The starting design is a 72-residue minibinder that rests its first and fourth helices against phosphoglycerate mutase from Acidaminococcus. Every structure here is computed, and every effect comes from comparing predicted interfaces rather than from measurement.

Target sequence: MKTIYLVRHGETLANRQGILQGWSNNPLDDTGRKQAAALVTRASRVPLDAIYTSDLIRTRETAAPLAEARGLEPTVLPGLREISFGKWDGHHLKEIQEKDPDTLRDIFLKPGQVDLEAEEDLAASQERAWETFTGLAEGMDPDGTILCVSHGGLIRLLVCRILGFSIDNMWRMSLANTAFVQVVRTEEYGFRVDKLNDMGML

Starting binder sequence: STLEEELLFVYPMLDYIGVPPDNIKRALKIAERVGKGGSPEEFKREVKEFVDSKFWVDLALLFYKVVVKHNN

Co-folded model of the target and the binder:
């Protein structure tokens, strides 16, 4: 049985300030650094064959304390990068609500029906996530365990794909900073989500 | 449409940026009560009792205006 942990990066100042990050490259804040350090203890009871991050600094900083404690060098994968919010990347939610309240509403209620004119739409982001995730799973030892640090939007899209939900459902699940999703793969069932939005021990 | 229907997007939006669910519920309960004849200043004062972020207060005020419009 293959085990894959998907961890949302720790808190950034943009999270605290209500800024949509998307492809913006924001580092962790003080809370995020404490969350990253806590992963060392939270993961202490599981084997890890490898650690992966996205190419955005917030995922790399989230993985760093655990990677150091385990003697692992994280592999940076652009395939784990967040969704883009297009022109709203790096903008305050207050500004978006004031300028285009219908788009803000629709992004969070029916995201698959919104055109943000982003370089990558949500369907393309989901396909990128799926290709990256399935590639990692294929390369794992049969009883291996890996941990991937990624982002709130991308992980939600991947869960939708695993469970057969439309993209319009991506926001119908919570995923706190440094919460994890546990995905297992068996020959009988393929992928199964065993834990979602878990802030406990791995 | 009900107030709950008009604010459905607020929960996932605030959850995505990392706002604790209890803070969301508490702010919405205050908005429903204060929106029936209270003021924006009264709403902001009550929200500040459990959050210290200017962003959070300003964002909550935008959705308080939706509550006031719904009640009128």
């Amino acid at each position: 049985m293959k085990t894959i942990y998907l961890v949302r990066h720790g808190e950034t100042l943009a999270n605290r300030q209500g800024i949509l990050q998307g492809w913006s490259n924001n580092p962790l804040d003080d809370t995020g650094r404490k969350q990253a350090a806590a992963l060392v203890t939270r993961a202490s009871r599981v084997p890890l064959d490898a650690i992966y991050t996205s190419d955005l600094i917030r995922t790399r900083e989230t993985a760093a304390p655990l990677a150091e404690a385990r003697g692992l060098e994280p592999t940076v994968l652009p395939g784990l990068r967040e969704i883009s919010f297009g022109k709203w990347d790096g903008h305050h939610l207050k500004e978006i609500q004031e300028k285009d309240p219908d788009t803000l509403r629709d992004i969070f209620l029916k995201p698959g029906q919104v055109d943000l004119e982003a370089e990558e739409d949500l369907a393309a982001s989901q396909e990128r996530a799926w290709e990256t995730f399935t590639g990692l799973a294929e390369g794992m030892d049969p009883d291996g365990t890996i941990l991937c640090v990624s982002h709130g939007g991308l992980i939600r899209l991947l869960v939708c794909r695993i469970l057969g939900f439309s993209i319009d459902n991506m926001w119908r699940m919570s995923l706190a900073n440094t919460a994890f999703v546990q995905v297992v793969r068996t020959e009988e069932y393929g992928f199964r989500v065993d834990k979602l939005n878990d802030m406990g021990m791995l | 449409s009900t107030l709950e229907e008009e604010l459905l997007f607020v929960y996932p939006m605030l959850d995505y940026i990392g706002v604790p669910p209890d803070n969301i519920k508490r702010a919405l309960k205050i908005a429903e009560r204060v929106g029936k004849g209270g003021s924006p200043e009264e709403f902001k004062r009550e929200v500040k009792e459990f959050v210290d972020s200017k962003f959070w207060v300003d964002l909550a005020l935008l959705f308080y205006k939706v509550v006031v419009k719904h009640n009128n």

On helix 1, binder Phe9, Pro12, Met13 and Ile17 cover a largely hydrophobic patch that includes target Leu93, Leu104, Phe108 and Trp171. Binder Tyr16 reaches in among target Leu20, Phe85, Phe108 and Trp171, while binder Asp15 forms a salt bridge with target Arg156 and a hydrogen bond to target Ser174. On helix 4, binder Phe55 lies against target Gln17 and Gly18, and binder Leu62 and Phe63 meet target Lys94 and Gln97. Each step mutates the baseline, meaning the best binder so far, and is judged against it.

The thing to know about tyrosine in place of Ser53, with lysine in place of Trp56, is that the pair strengthens the predicted interaction. In the binder loop, Ser53 only grazes target Arg16, whereas tyrosine lies against it and hydrogen-bonds to it. On helix 4, Trp56 has no steady partner, and lysine just brushes the same arginine. Some helix 1 contacts lapse, including a hydrogen bond from binder Tyr16 to target Glu82. Neither mutation can be credited alone, and both enter the baseline.

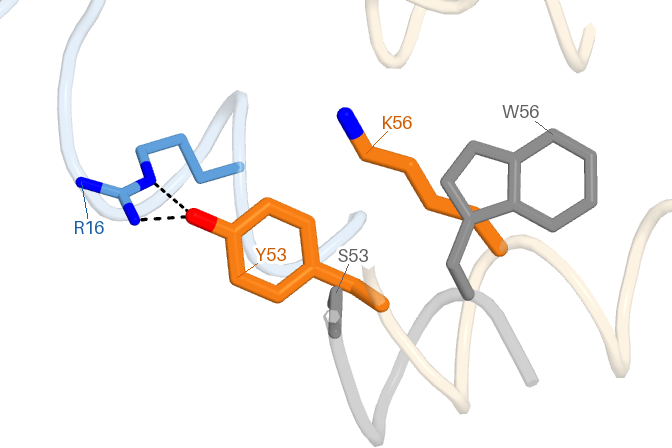
Tyrosine in place of Ser53 and lysine in place of Trp56 beside target Arg16, with old side chains gray, new ones orange and target residues blue. Throughout, dashed lines are the polar contacts of just the one model drawn; the text follows the consensus of the predictions, so the two can differ.

Checked in silico, glycine in place of Met13 with valine in place of Leu59 looks like a large downgrade. Binder Met13 covers target Leu104 and Phe108, and binder Leu59 reaches target Leu93 from helix 4. The variant cannot be placed reliably, perhaps because both helices give up hydrophobic bulk and glycine also loosens a helix.

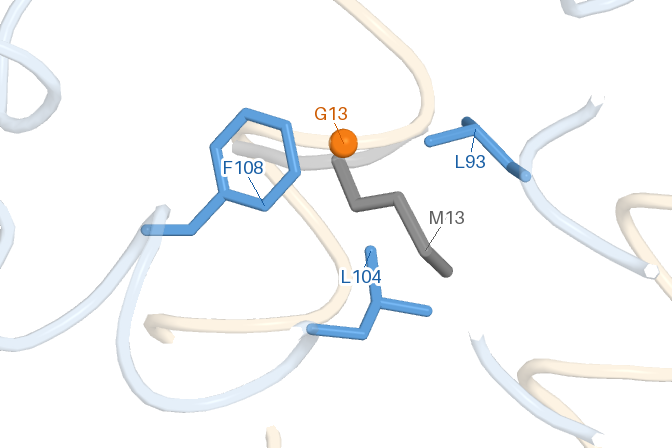
Glycine in place of Met13, with target Leu93, Leu104 and Phe108.

Looking at tyrosine in place of Leu62, the predicted binding verdict is unfavorable. The helix 4 leucine rests on target Gln97 in the baseline, and with tyrosine the binder's position becomes uncertain. The larger, stiffer ring may fit poorly there.

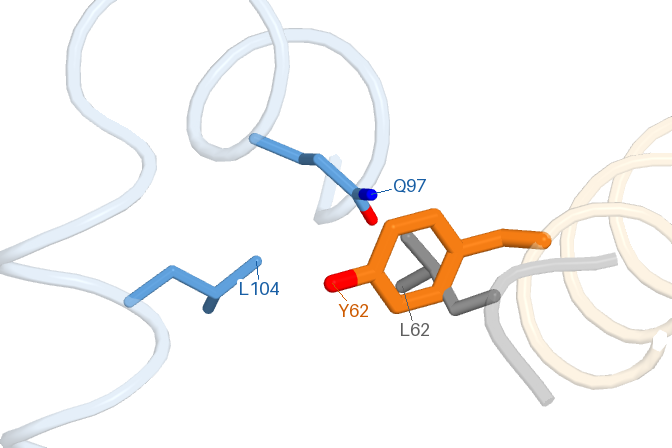
Tyrosine in place of Leu62, near target Gln97 and Leu104.

The thing to know about glycine in place of Tyr53 is that it leaves the modelled interaction about the same. The loop loses both its hydrogen bond and its packing with target Arg16, so those contacts seem dispensable, and they may not explain the first step's gain. The baseline keeps Tyr53.

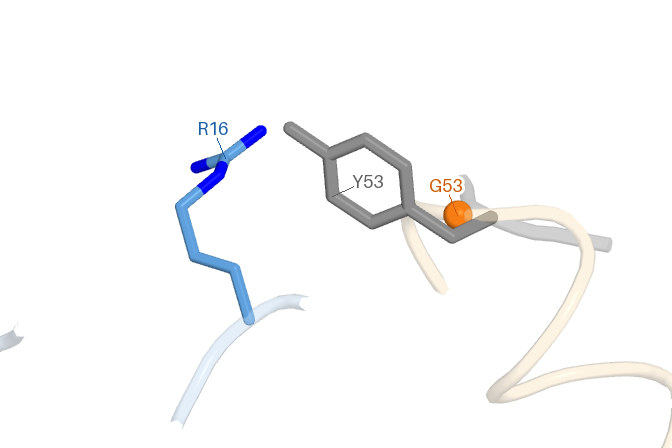
Glycine in place of Tyr53, beside target Arg16.

Checked computationally, methionine in place of Phe9 with serine in place of Tyr16 looks like a severe downgrade. Binder Phe9 leans on target Arg105, and binder Tyr16 fills the space among target Leu20, Phe85, Phe108 and Trp171. Without these rings, no dependable arrangement emerges. Serine is probably too small and polar for that pocket, though either mutation could contribute.

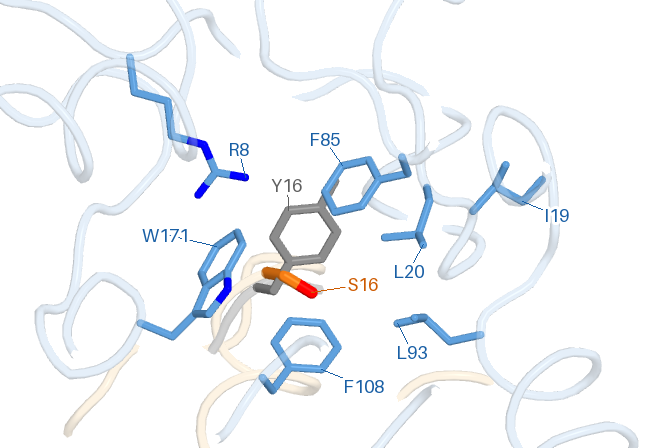
Serine in place of Tyr16, among target residues including Leu20, Phe85, Phe108 and Trp171.

Looking at serine in place of Tyr53 with glutamate in place of Asp58, the computed verdict is neutral. Serine gives up the ring's packing on target Arg16 but hydrogen-bonds to that residue's backbone. On helix 4, glutamate preserves aspartate's salt bridge to target Lys94 and also packs against it, suggesting that either acid serves. Neither mutation is kept.

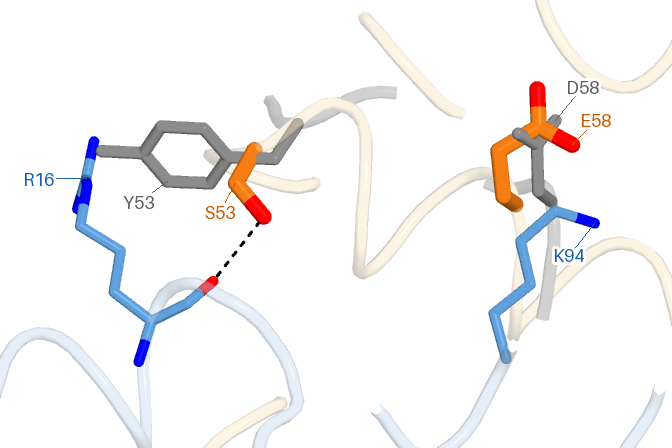
Serine in place of Tyr53 and glutamate in place of Asp58, with target Arg16 and Lys94.

The thing to know about proline in place of Leu8, with valine in place of Asp58, is that the pair greatly weakens the predicted interaction. Binder Leu8 touches target Leu109, and binder Asp58 pairs with target Lys94; the variant finds no convincing position. Proline may distort helix 1 and valine cannot form a salt bridge, but this step does not separate the two effects.

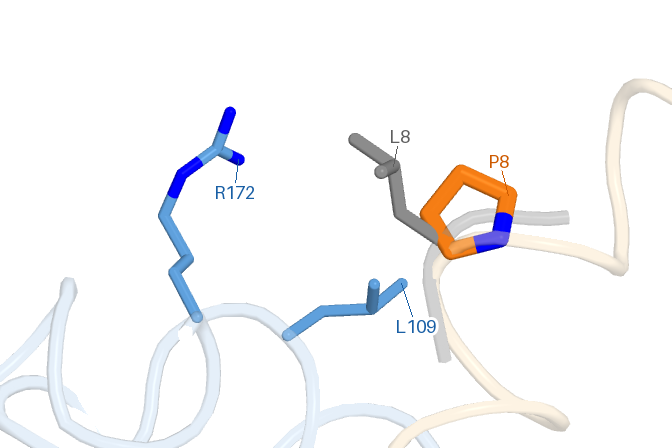
Proline in place of Leu8, near target Leu109 and Arg172.

Checked in silico, proline in place of Phe55 looks like a wash. The phenyl ring spans target Arg16, Gln17, Gly18 and His92, of which proline retains only Gln17, while binder Met13 regains target Leu93. The ring appears replaceable, and proline may be tolerated because it falls near the start of helix 4. Phe55 stays in the baseline.

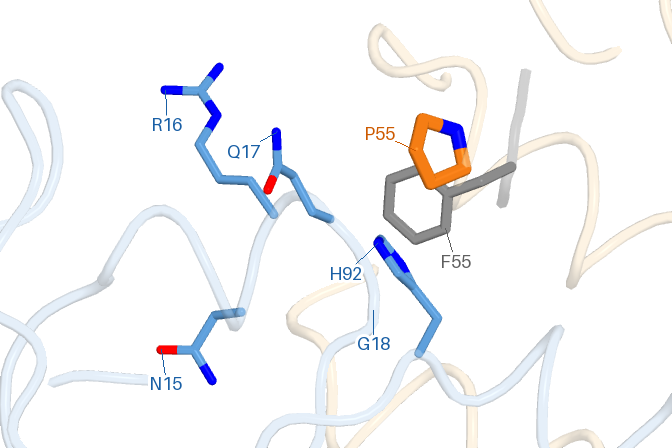
Proline in place of Phe55, with target Asn15, Arg16, Gln17, Gly18 and His92.

Looking at glutamine in place of Leu8, the predicted verdict is unfavorable. Leucine sits against target Leu109, which glutamine hardly reaches. Since glutamine generally suits helices, the lost hydrophobic contact is the likelier cause.

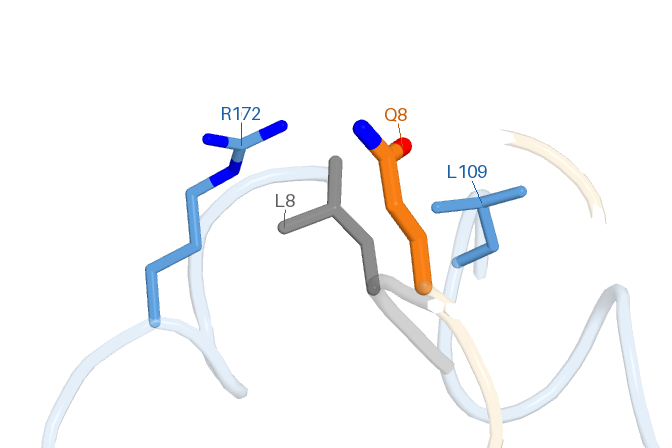
Glutamine in place of Leu8, near target Leu109 and Arg172.

The thing to know about phenylalanine in place of Tyr16, with proline in place of Ile17, is that the pair sharply weakens the modelled interaction. In the baseline, binder Tyr16 occupies its aromatic pocket and binder Ile17 contacts target Gly18 and Leu93. The variant has no trustworthy placement. Proline could disrupt helix 1, although a cost from losing the tyrosine hydroxyl cannot be excluded.

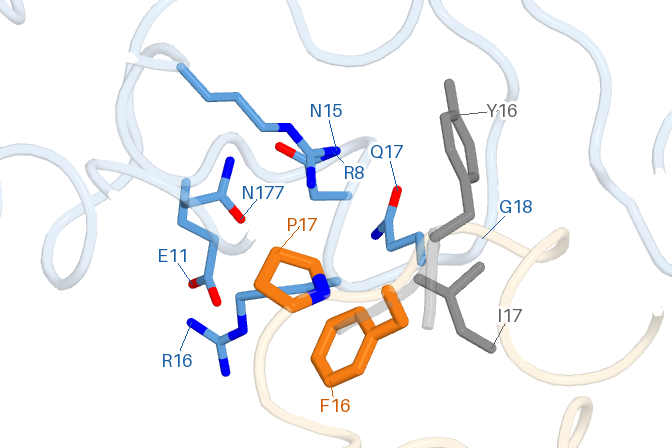
Phenylalanine in place of Tyr16 and proline in place of Ile17, laid onto the baseline's pose near target residues including Arg8, Arg16, Gln17 and Gly18.

Checked computationally, glutamine in place of Ile17 looks like a downgrade. Both side chains touch target Gly18 and Leu93, so the contacts alone do not explain it. A polar amide may simply be a poorer neighbor for the target's leucine.

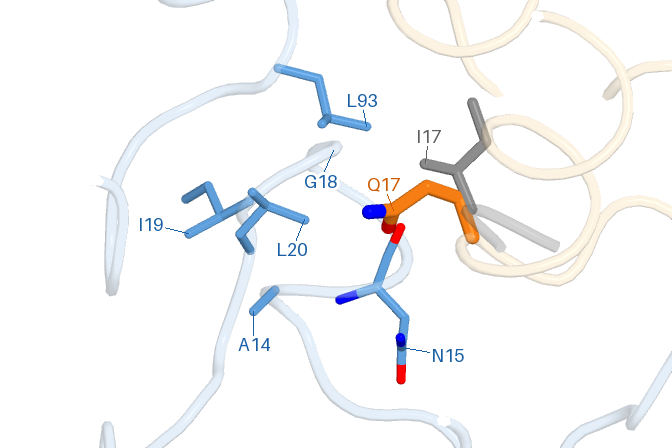
Glutamine in place of Ile17, among target residues including Gly18, Leu20 and Leu93.

Looking at serine in place of Tyr53 with lysine in place of Phe55, the predicted binding verdict is strongly unfavorable. Both rings lie on target Arg16 in the baseline, and the variant's docking is unresolved. Earlier steps tolerate serine at binder position 53 and proline at 55, so the trouble may be a positive charge near that arginine, or the loss of both rings at once.

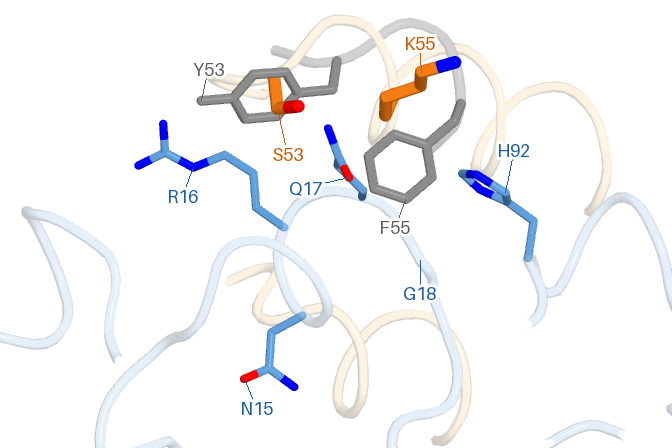
Lysine in place of Phe55 and serine in place of Tyr53, with target Asn15, Arg16, Gln17, Gly18 and His92.

The thing to know about isoleucine in place of Phe9 is that it weakens the computed interaction. Isoleucine still meets target Arg105, but binder Tyr16 loses touch with target Phe108. A branched side chain may seat helix 1 differently from a flat ring.

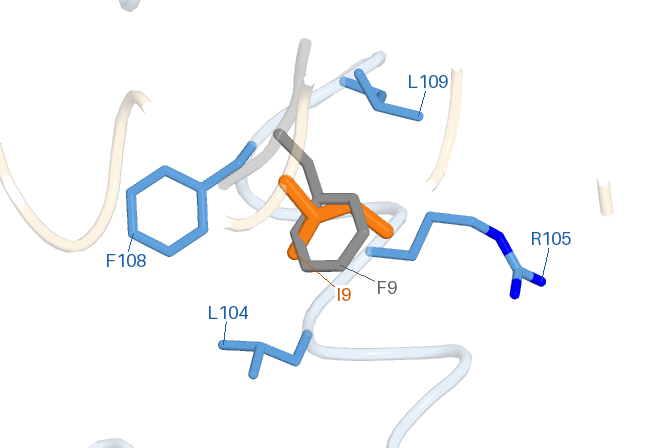
Isoleucine in place of Phe9, with target Leu104, Arg105, Phe108 and Leu109.

Checked in silico, arginine in place of Phe9 looks like a major downgrade. The ring that rests on target Arg105 is gone, and the binder has no well-defined seat. Repulsion between the two arginines, in otherwise hydrophobic surroundings, is a plausible reason.

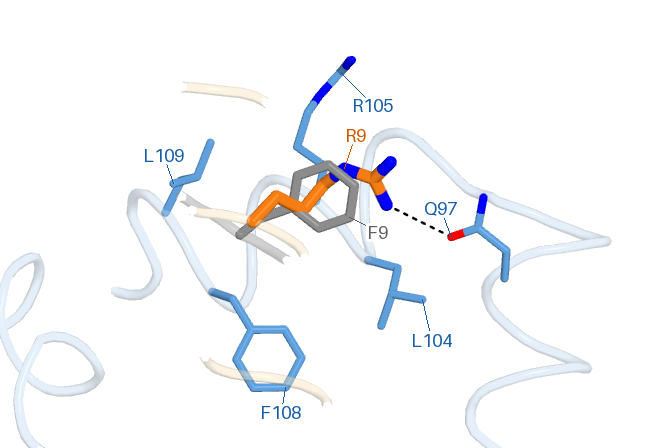
Arginine in place of Phe9, with target Gln97, Leu104, Arg105, Phe108 and Leu109.

Looking at aspartate in place of Leu59, the modelled verdict is heavily unfavorable. Leucine gives helix 4 a hydrophobic contact with target Leu93, while aspartate yields no reliable complex. Burying a charge against that leucine is likely to be costly, even with target Lys94 nearby.

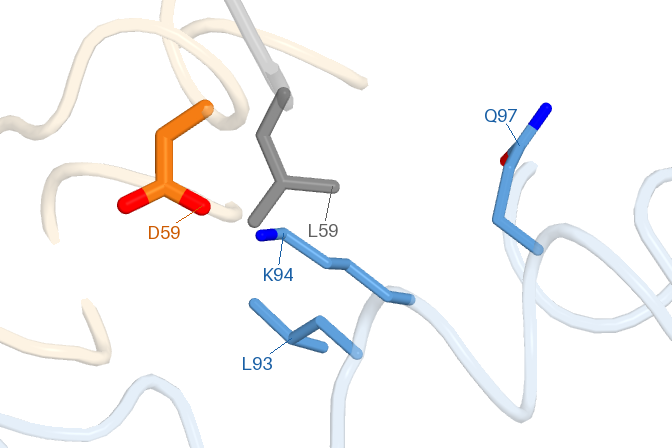
Aspartate in place of Leu59, with target Leu93, Lys94 and Gln97.

The thing to know about asparagine in place of Pro12 is that it greatly strengthens the predicted interaction. Asparagine keeps proline's contacts with target Phe108 and Trp171 and adds a hydrogen bond to the backbone of that phenylalanine. Binder Phe9 now reaches target Phe108 and binder Tyr16 reaches target Leu93, though binder Ile17 leaves target Gly18. The new bond may account for the gain, along with a more regular helix 1 once the proline is gone. This variant becomes the baseline.

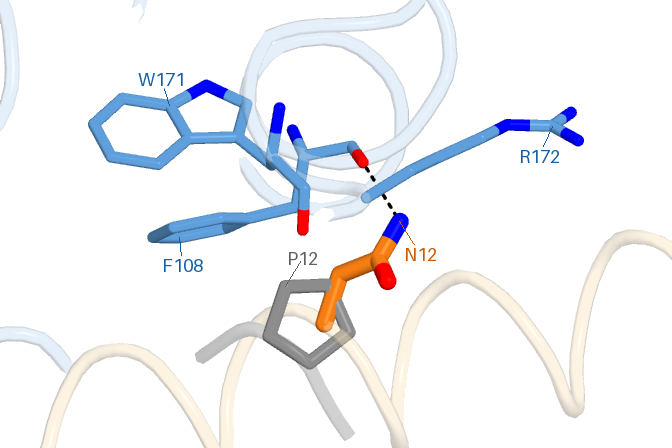
Asparagine in place of Pro12, with target Phe108, Trp171 and Arg172.

The best design overall carries Asn12, Tyr53 and Lys56. Its interface is confidently modelled, and it is predicted to be far better than the start.

Final binder sequence: STLEEELLFVYNMLDYIGVPPDNIKRALKIAERVGKGGSPEEFKREVKEFVDYKFKVDLALLFYKVVVKHNN

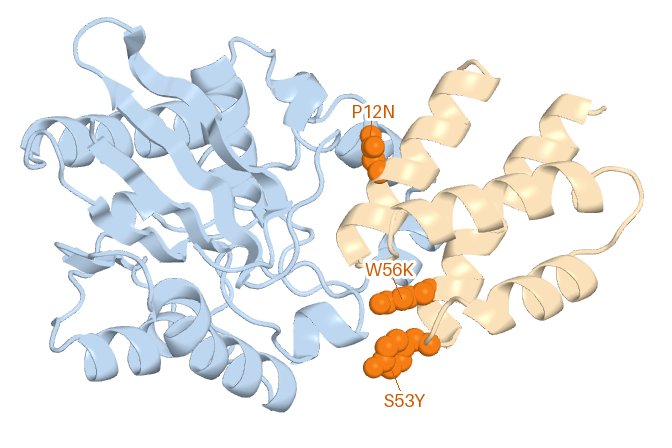
The whole final complex, with the target pale blue, the binder pale orange and the side chains that differ from the start as orange spheres.

Against this target, the predictions favor an uninterrupted helix 1 with a mostly hydrophobic face: leucine at binder position 8, phenylalanine at 9 and isoleucine at 17, with asparagine at 12 to bond to the backbone of target Phe108. Binder Met13 and Tyr16 also look worth keeping, though they change only in paired mutations, and binder Asp15 retains its untested salt bridge to target Arg156. On helix 4, the predictions favor leucines at 59 and 62 and probably an acid at 58 facing target Lys94, while binder positions 53 and 55 are more forgiving. They disfavor polar or charged replacements at the hydrophobic contacts, tyrosine at 62 and, less certainly, lysine at 55 or proline within helix 1.